Researcher: An aspartate on a loop of this tail fiber protein sits between the heavy and light chains of our starting antibody Fv.

The target: MASILAPGNTAATSTDVVLAAGETATLGVYSAADGQLAGTMRFLVLMATPGADNVVADLTNHNRAVTVAGPGTFRVKRLASDGTAFGVFSEV

The starting design: VH: EVQLVQSGAEVKKPGSSVKVSCKASGGKFSDSIISWVRQAPGQGLEWMGVILPIFDLINYAQKFQGRVTITADESTSTAYMELSSLRSEDTAVYYCARREMFLKPNYSWGQGTLVTVSS VL: NFMLTQPHSVSESPGKTVTISCTRSSGNIGKHNVQWYQQRPGSAPTTVIYENHKRPSGVPDRFSGSIDSSSNSASLTISGLKTEDEADYYCQSSDDNGQVGVFGGGTKLTVL

Predicted structure:
């Protein structure tokens, strides 16, 4: 399990998670505080394609983790919020 | 059930450092959020800092920034808090507290460690 | 920086209900979870409320927590007071970034 985006409440994008065919990763949010995602805070799970990123899931207070399957390059975009700082972890 | 056992009481001189240990047993240490809290005699609780050992993520209260170092050793399931440049006002009971990061929160507090700073 | 303000003391009779307030000086109380801790004399604290209103295992349901956004405050309510509830009570929340914890000043509960 590794942190791919440090906790914050500003807009930011994680480091890439590169998966081969047959590989999976769990992508989820974490915080140092015992906090909730603000209703305005969104984490968009993106799969990169040439010239675009495609939303394949989102992470919210109700759905804090998702599993993605390769092949592909994945990254997580945090939208800005005024709430508790959250980061993103990956587990392969 | 997680238990936290802290190191014993210490008497320190002004200007020295103290390192308090907090050993966890009965749970998965890597899933812990470990906070350090102190209480001066007759006073309230004061938050010092937190560590998430799985990510080596550490936050300190601004008051202690530069004097406190919080670390963890996963191989021994032990967290540490070191406070340097001790003054008489650092005389307090120092507590560690743990909650689980991913599962339904289970809260534990250490028994406390008295640190007395006197000349 | 912000403060969490609690009354210095409260008292009430056995069997009655008491409410301990925790007012946040700036920011929004509803954006960051509030915890409540009980500390009996000579003992380490214990957690009685987490995530605003939830109880850890073993905490009786007469302990409840709530948030009032209009007054920017949290409350710990203890119904059916028992003499064993006599303790200091602390609220705790985090800063606007959710990275640094902050305690209230504490409230001494006396059960008369």
């Amino acid at each position: 399990m590794a942190s791919i985006l440090a906790p914050g409440n500003t807009a930011a994008t994680s480091t890439d998670v590169v998966l081969a065919a047959g590989e999976t990763a769990t992508l989820g949010v974490y915080s140092a505080a015992d906090g909730q995602l603000a209703g305005t805070m969104r984490f968009l799970v993106l799969m990169a394609t040439p010239g675009a990123d495609n939303v394949v899931a989102d992470l919210t207070n109700h759905n804090r983790a998702v599993t993605v399957a390769g092949p592909g390059t994945f990254r997580v975009k945090r939208l800005a919020s005024d709430g508790t700082a959250f980061g993103v972890f990956s587990e392969v | 059930e997680v238990q936290l056992v802290q190191s014993g009481a210490e008497v320190k001189k002004p200007g020295s450092s103290v390192k308090v240990s907090c050993k966890a047993s009965g749970g998965k240490f890597s899933d812990s959020i470990i906070s350090w809290v102190r209480q001066a005699p007759g006073q309230g609780l004061e938050w010092m800092g937190v560590i998430l050992p799985i990510f080596d993520l550490i936050n300190y209260a601004q008051k202690f920034q530069g004097r406190v170092t919080i670390t963890a050793d996963e191989s021994t399931s032990t967290a540490y808090m070191e406070l340097s440049s001790l003054r008489s006002e650092d005389t307090a009971v120092y507590y560690c507290a743990r909650r689980e990061m991913f599962l339904k929160p289970n809260y534990s507090w250490g028994q406390g460690t008295l640190v007395t700073v006197s000349s | 920086n912000f403060m969490l303000t609690q009354p210095h003391s409260v008292s009430e009779s056995p069997g009655k209900t008491v409410t301990i307030s925790c007012t946040r000086s700036s920011g929004n109380i509803g954006k960051h979870n509030v915890q409540w801790y009980q500390q009996r004399p000579g003992s380490a604290p214990t957690t009685v409320i987490y995530e605003n209103h939830k109880r850890p295992s073993g905490v009786p349901d007469r302990f409840s927590g709530s948030i009032d956004s209009s007054s920017n405050s949290a409350s710990l309510t203890i119904s059916g007071l028992k003499t064993e509830d006599e303790a200091d009570y602390y609220c705790q929340s985090s800063d606007d970034n959710g990275q640094v914890g902050v305690f209230g000043g504490g409230t001494k509960l006396t059960v008369l």

Modeller: That is Asp34. Every structure and binding outcome here is computed, not measured. Antibody residues carry H: or L: for heavy or light chain, target residues have no prefix, and numbering is sequential along each chain. Each variant is compared with the reference, the best design so far.

Researcher: What happens to affinity with H:R99Y?

Modeller: Predicted affinity falls sharply. H:Arg99, in CDR-H3, lies against Asp34 and forms a salt bridge with it. The variant has no reliable pose, but tyrosine's lack of positive charge is a likely cause.

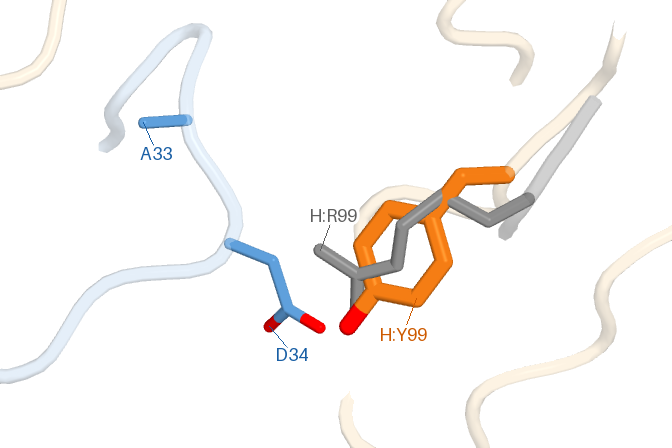
H:R99Y near Ala33 and Asp34, overlaid on the reference pose, with the old side chain gray, the new orange and target residues blue. Each close-up shows one of several predicted models, with close polar atoms joined by dashes; a bond that most other predictions lack is treated as absent in the text.

Researcher: Does the L:N97S variant bind more or less avidly?

Modeller: About equally, by prediction. L:Asn97, in CDR-L3, shares a backbone hydrogen bond with Ala85, whereas serine only grazes Asn9, Gly83 and Ala85. L:His32 also loses hold of Thr84, apparently at little cost.

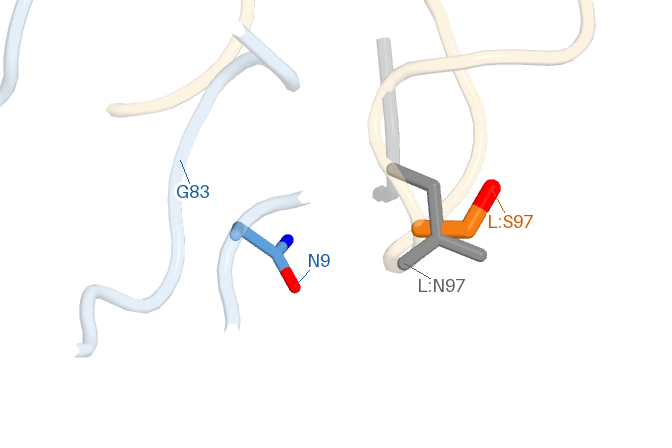
L:N97S beside Asn9 and Gly83.

Researcher: Up, down or flat: binding after L:N33R?

Modeller: Flat, as modelled. L:Asn33, in CDR-L1, lies along Asp34, Gly35 and Gln36, hydrogen bonding to Gln36 and the Asp34 backbone. Arginine trades those bonds for a salt bridge with Asp34, perhaps an even exchange.

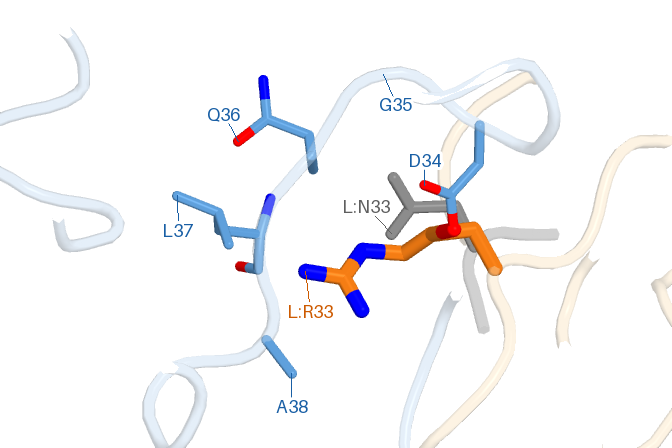
L:N33R with the target stretch from Asp34 to Ala38.

Researcher: What does H:M101L do to affinity?

Modeller: Computed affinity holds steady. This CDR-H3 methionine skims Tyr30, and leucine skims Tyr30 and Ser31. Neither hydrophobic side chain seems engaged enough to matter.

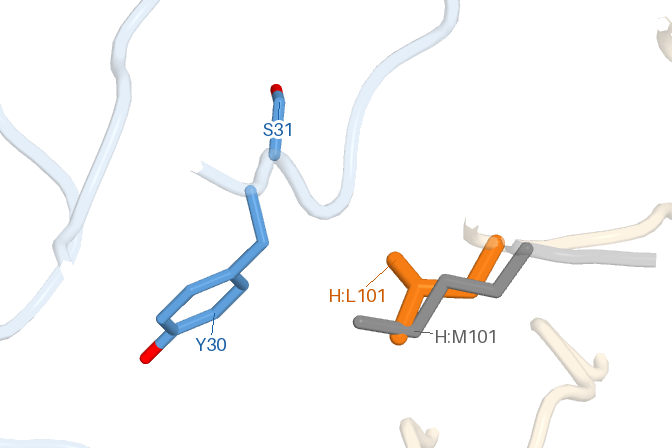
H:M101L beside Tyr30 and Ser31.

Researcher: Is binding tighter or looser with L:S94Y?

Modeller: It is predicted to be much the same. In CDR-L3, tyrosine rests against Ala33, which serine hardly reaches, and L:Lys31 gains a hydrogen bond to the Asp82 backbone. Packing lost elsewhere, at Tyr30, Gly35 and Gly83, may cancel the gains.

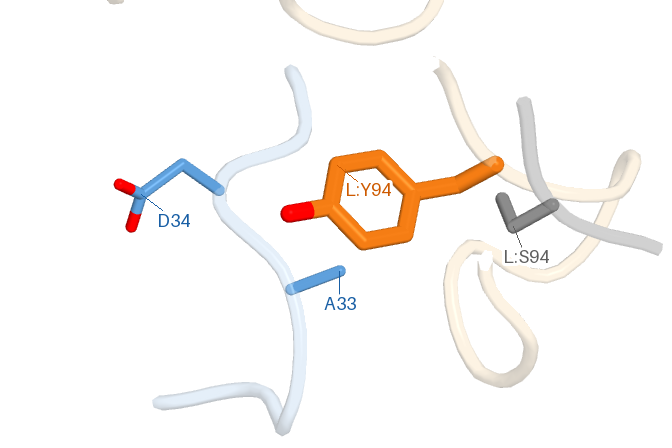
L:S94Y near Ala33 and Asp34.

Researcher: Which way does binding go after H:L52N?

Modeller: Far down, in the prediction. H:Leu52, in CDR-H2, nestles against Tyr30 and Ala32. The variant cannot be placed with confidence, but a polar amide probably suits that ring and methyl group poorly.

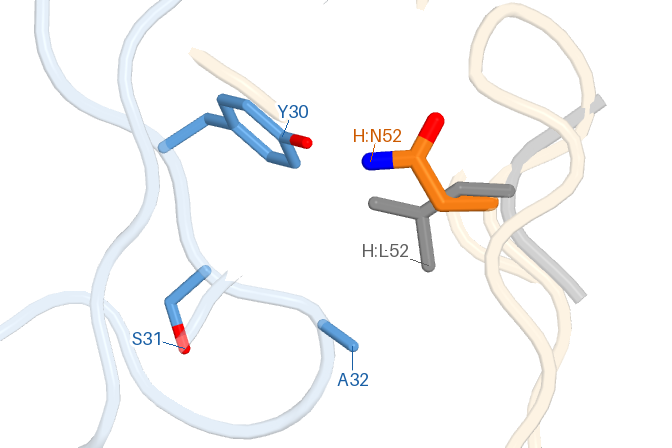
H:L52N with Tyr30, Ser31 and Ala32.

Researcher: How does affinity respond to L:D96S?

Modeller: Predicted affinity rises greatly, and this variant becomes the reference. The CDR-L3 aspartate only brushes Asn9, Asp82 and Gly83, while serine hydrogen bonds to Asn9. L:Val100 settles onto Ala32 and Ala33, although L:His32 stops packing against Thr84 and L:Asn97 loses its Ala85 bond. The new contacts may help, as may removing a negative charge near Asp82.

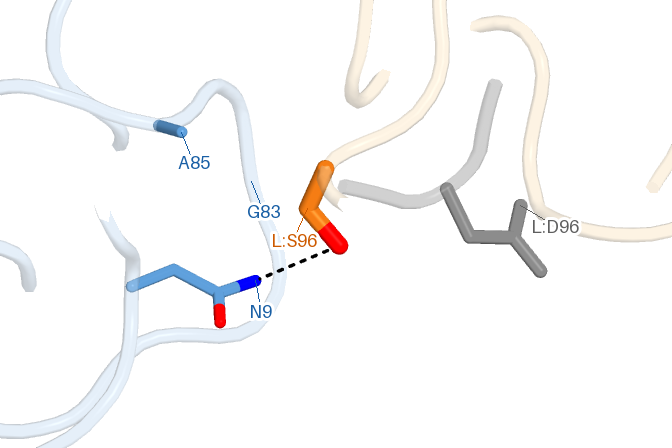
L:D96S near Asn9, Gly83 and Ala85, with the old binder overlaid on the new pose.

Researcher: Does adding L:K31R make binding more or less avid?

Modeller: Neither, by prediction. At this CDR-L1 position, both residues form a salt bridge with Asp82 and bond to Thr84 through their backbone. Either positive side chain appears to serve.

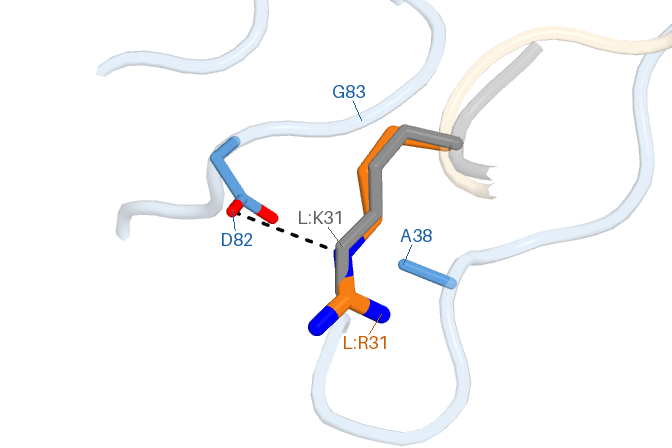
L:K31R with Ala38, Asp82 and Gly83.

Researcher: Up, down or flat after L:V100L?

Modeller: Modelled binding goes down. Valine, in CDR-L3, covers both Ala32 and Ala33, while leucine keeps only Ala32. The longer side chain seems to fit these small residues less well.

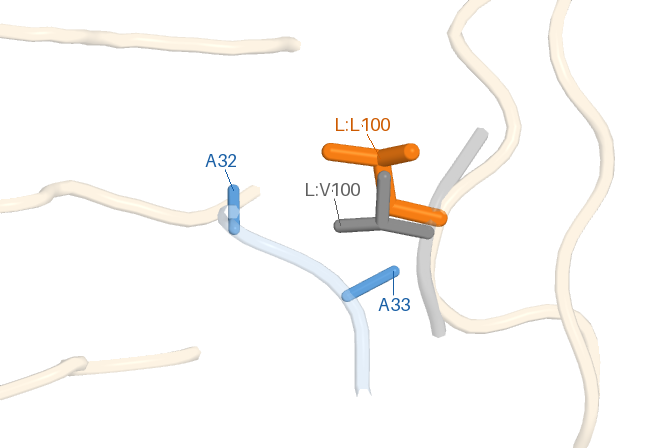
L:V100L beside Ala32 and Ala33.

Researcher: What happens to affinity with L:H32N?

Modeller: It is predicted to drop steeply. L:His32, in CDR-L1, lies against Gly83, and no trustworthy pose emerges with asparagine. Glycine leaves its backbone exposed, and a ring may cover that surface better than a small amide.

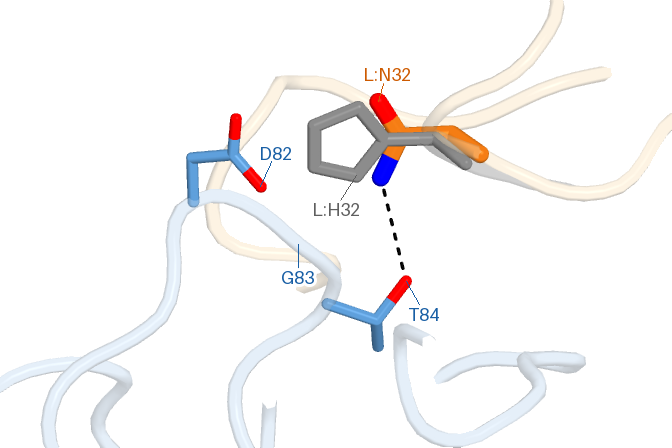
L:H32N near Asp82, Gly83 and Thr84.

Researcher: Does the H:F55I variant bind more or less avidly?

Modeller: Far less avidly, as computed. H:Phe55, in CDR-H2, spans Met1, Ala2, Ser3, Tyr30 and Phe89. The variant's pose is uncertain, but isoleucine is hydrophobic too, so the ring's breadth and aromatic character probably matter.

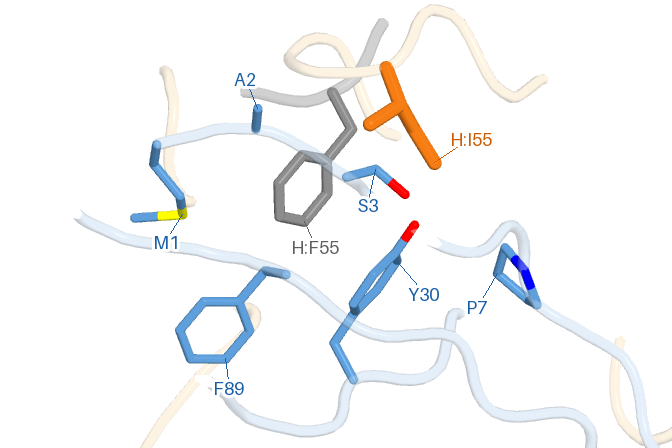
H:F55I among Met1, Ala2, Ser3, Pro7, Tyr30 and Phe89.

Researcher: Which way does binding move with H:I33L?

Modeller: Sharply down, in the prediction. This CDR-H1 isoleucine only grazes Ser31 and Ala32. Leucine presses against Ala32, as does H:Leu57, and L:Asn33 gains hydrogen bonds. However, H:Leu52 and L:Val100 both lose Ala32, and L:Ser96 loses its Asn9 bond. The new contact may come at the expense of better ones.

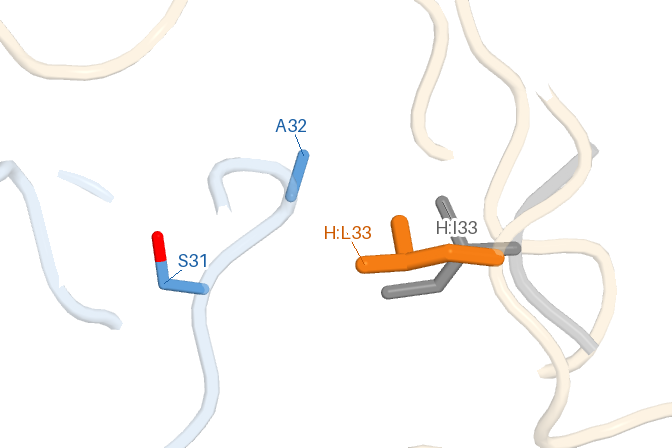
H:I33L beside Ser31 and Ala32.

Researcher: What does L:V100I do to affinity?

Modeller: Expected affinity falls. Valine's packing against Ala32 and Ala33 gives way to no lasting contact. L:Ser96 now bonds to Asn9 through its backbone instead, and L:Gln99 bonds to the Pro7 backbone. With leucine also losing ground, even one extra carbon seems too much here.

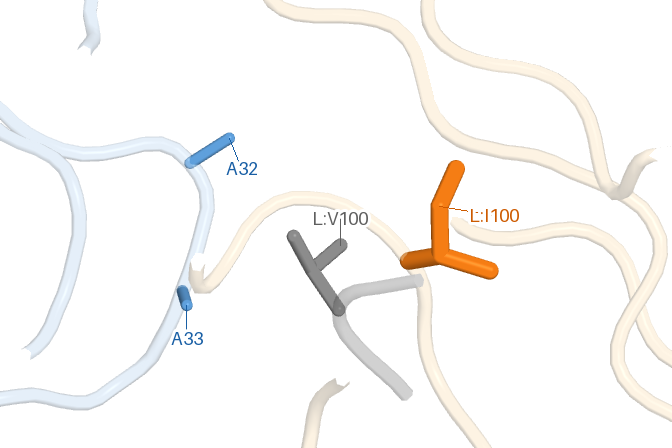
L:V100I near Ala32 and Ala33.

Researcher: Is binding tighter or looser with L:H32Q?

Modeller: Much looser, by prediction. Glutamine exchanges histidine's Gly83 contact for packing and a hydrogen bond at Thr84. L:Asn97 regains its Ala85 bond, but L:Ser96 loses its bond to Asn9 and L:Val100 leaves both alanines. The ring may help seat the light chain.

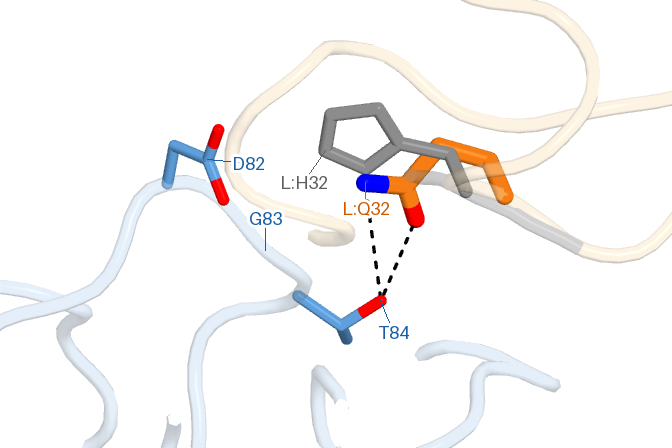
L:H32Q with Asp82, Gly83 and Thr84.

Researcher: Up, down or flat: binding after H:D31R?

Modeller: Up, as modelled, so it joins L:D96S in the reference. The CDR-H1 aspartate has no stable partner on the target, whereas arginine forms a salt bridge with Glu91, which plausibly explains the gain. H:Pro105 and H:Tyr107 also close against Asp34, and L:Asn33 against Gln36.

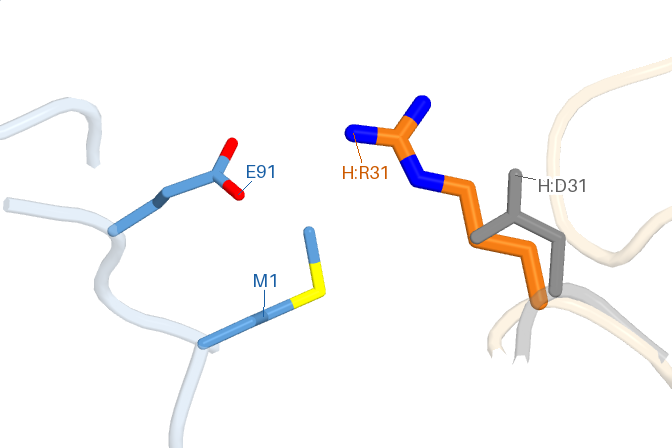
H:D31R near Met1 and Glu91.

Researcher: What happens to affinity when L:H32N is introduced into this reference?

Modeller: Predicted affinity again falls sharply. Asparagine keeps histidine's hydrogen bond to Thr84 but loses the Gly83 packing. Although L:Asn97 recovers its Ala85 bond, L:Ser96 loses Asn9, L:Val100 loses Ala32 and H:Pro105 loses Asp34. As with glutamine, a bond to Thr84 appears unable to replace the ring.

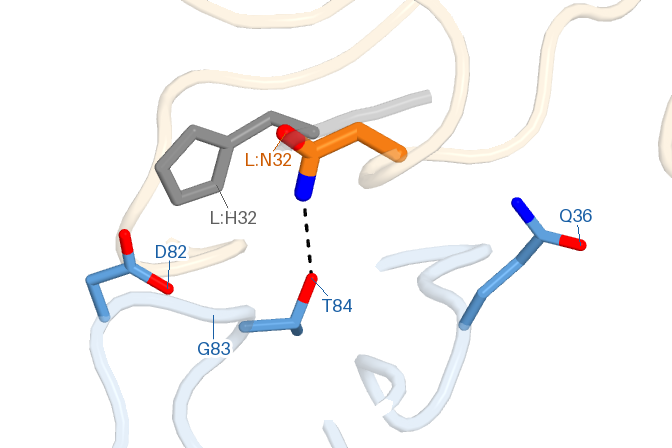
L:H32N with Gln36, Asp82, Gly83 and Thr84.

Researcher: Which design is best overall?

Modeller: The one carrying H:D31R + L:D96S. It is predicted to bind far better than the start, and its interface is modelled with confidence.

Its sequence: VH: EVQLVQSGAEVKKPGSSVKVSCKASGGKFSRSIISWVRQAPGQGLEWMGVILPIFDLINYAQKFQGRVTITADESTSTAYMELSSLRSEDTAVYYCARREMFLKPNYSWGQGTLVTVSS VL: NFMLTQPHSVSESPGKTVTISCTRSSGNIGKHNVQWYQQRPGSAPTTVIYENHKRPSGVPDRFSGSIDSSSNSASLTISGLKTEDEADYYCQSSDSNGQVGVFGGGTKLTVL

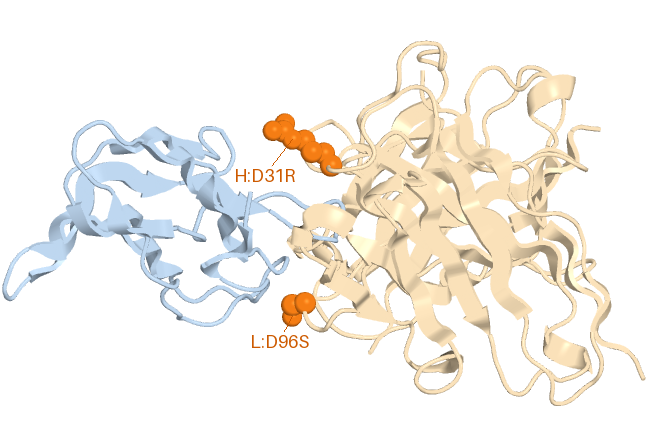
The whole final complex, with the target pale blue, the binder pale orange and the H:D31R + L:D96S side chains as orange spheres.

Researcher: What does this target want from a binder?

Modeller: The predictions favor positive side chains facing its acidic residues: H:Arg99 at Asp34, H:Arg31 at Glu91, and lysine or arginine at L:31 for Asp82. Hydrogen bonds from H:Tyr107 and L:Asn33 further enclose Asp34, though arginine is tolerated at L:33.

They also favor hydrophobic cover for the patch around Met1, Tyr30 and Phe89, with an aromatic ring at H:55 and leucine at H:52. H:Ile54 and H:Phe102 touch that patch too, but are untested. On the loops, the preference is for the L:His32 ring against Gly83, a small, neutral L:Ser96 bonding to Asn9, and a compact L:Val100 over Ala32 and Ala33.

They argue against tyrosine at H:99, asparagine at H:52, isoleucine at H:55, leucine at H:33, amides at L:32, aspartate at L:96 and larger aliphatic side chains at L:100. A new contact is best judged alongside what its neighbors give up.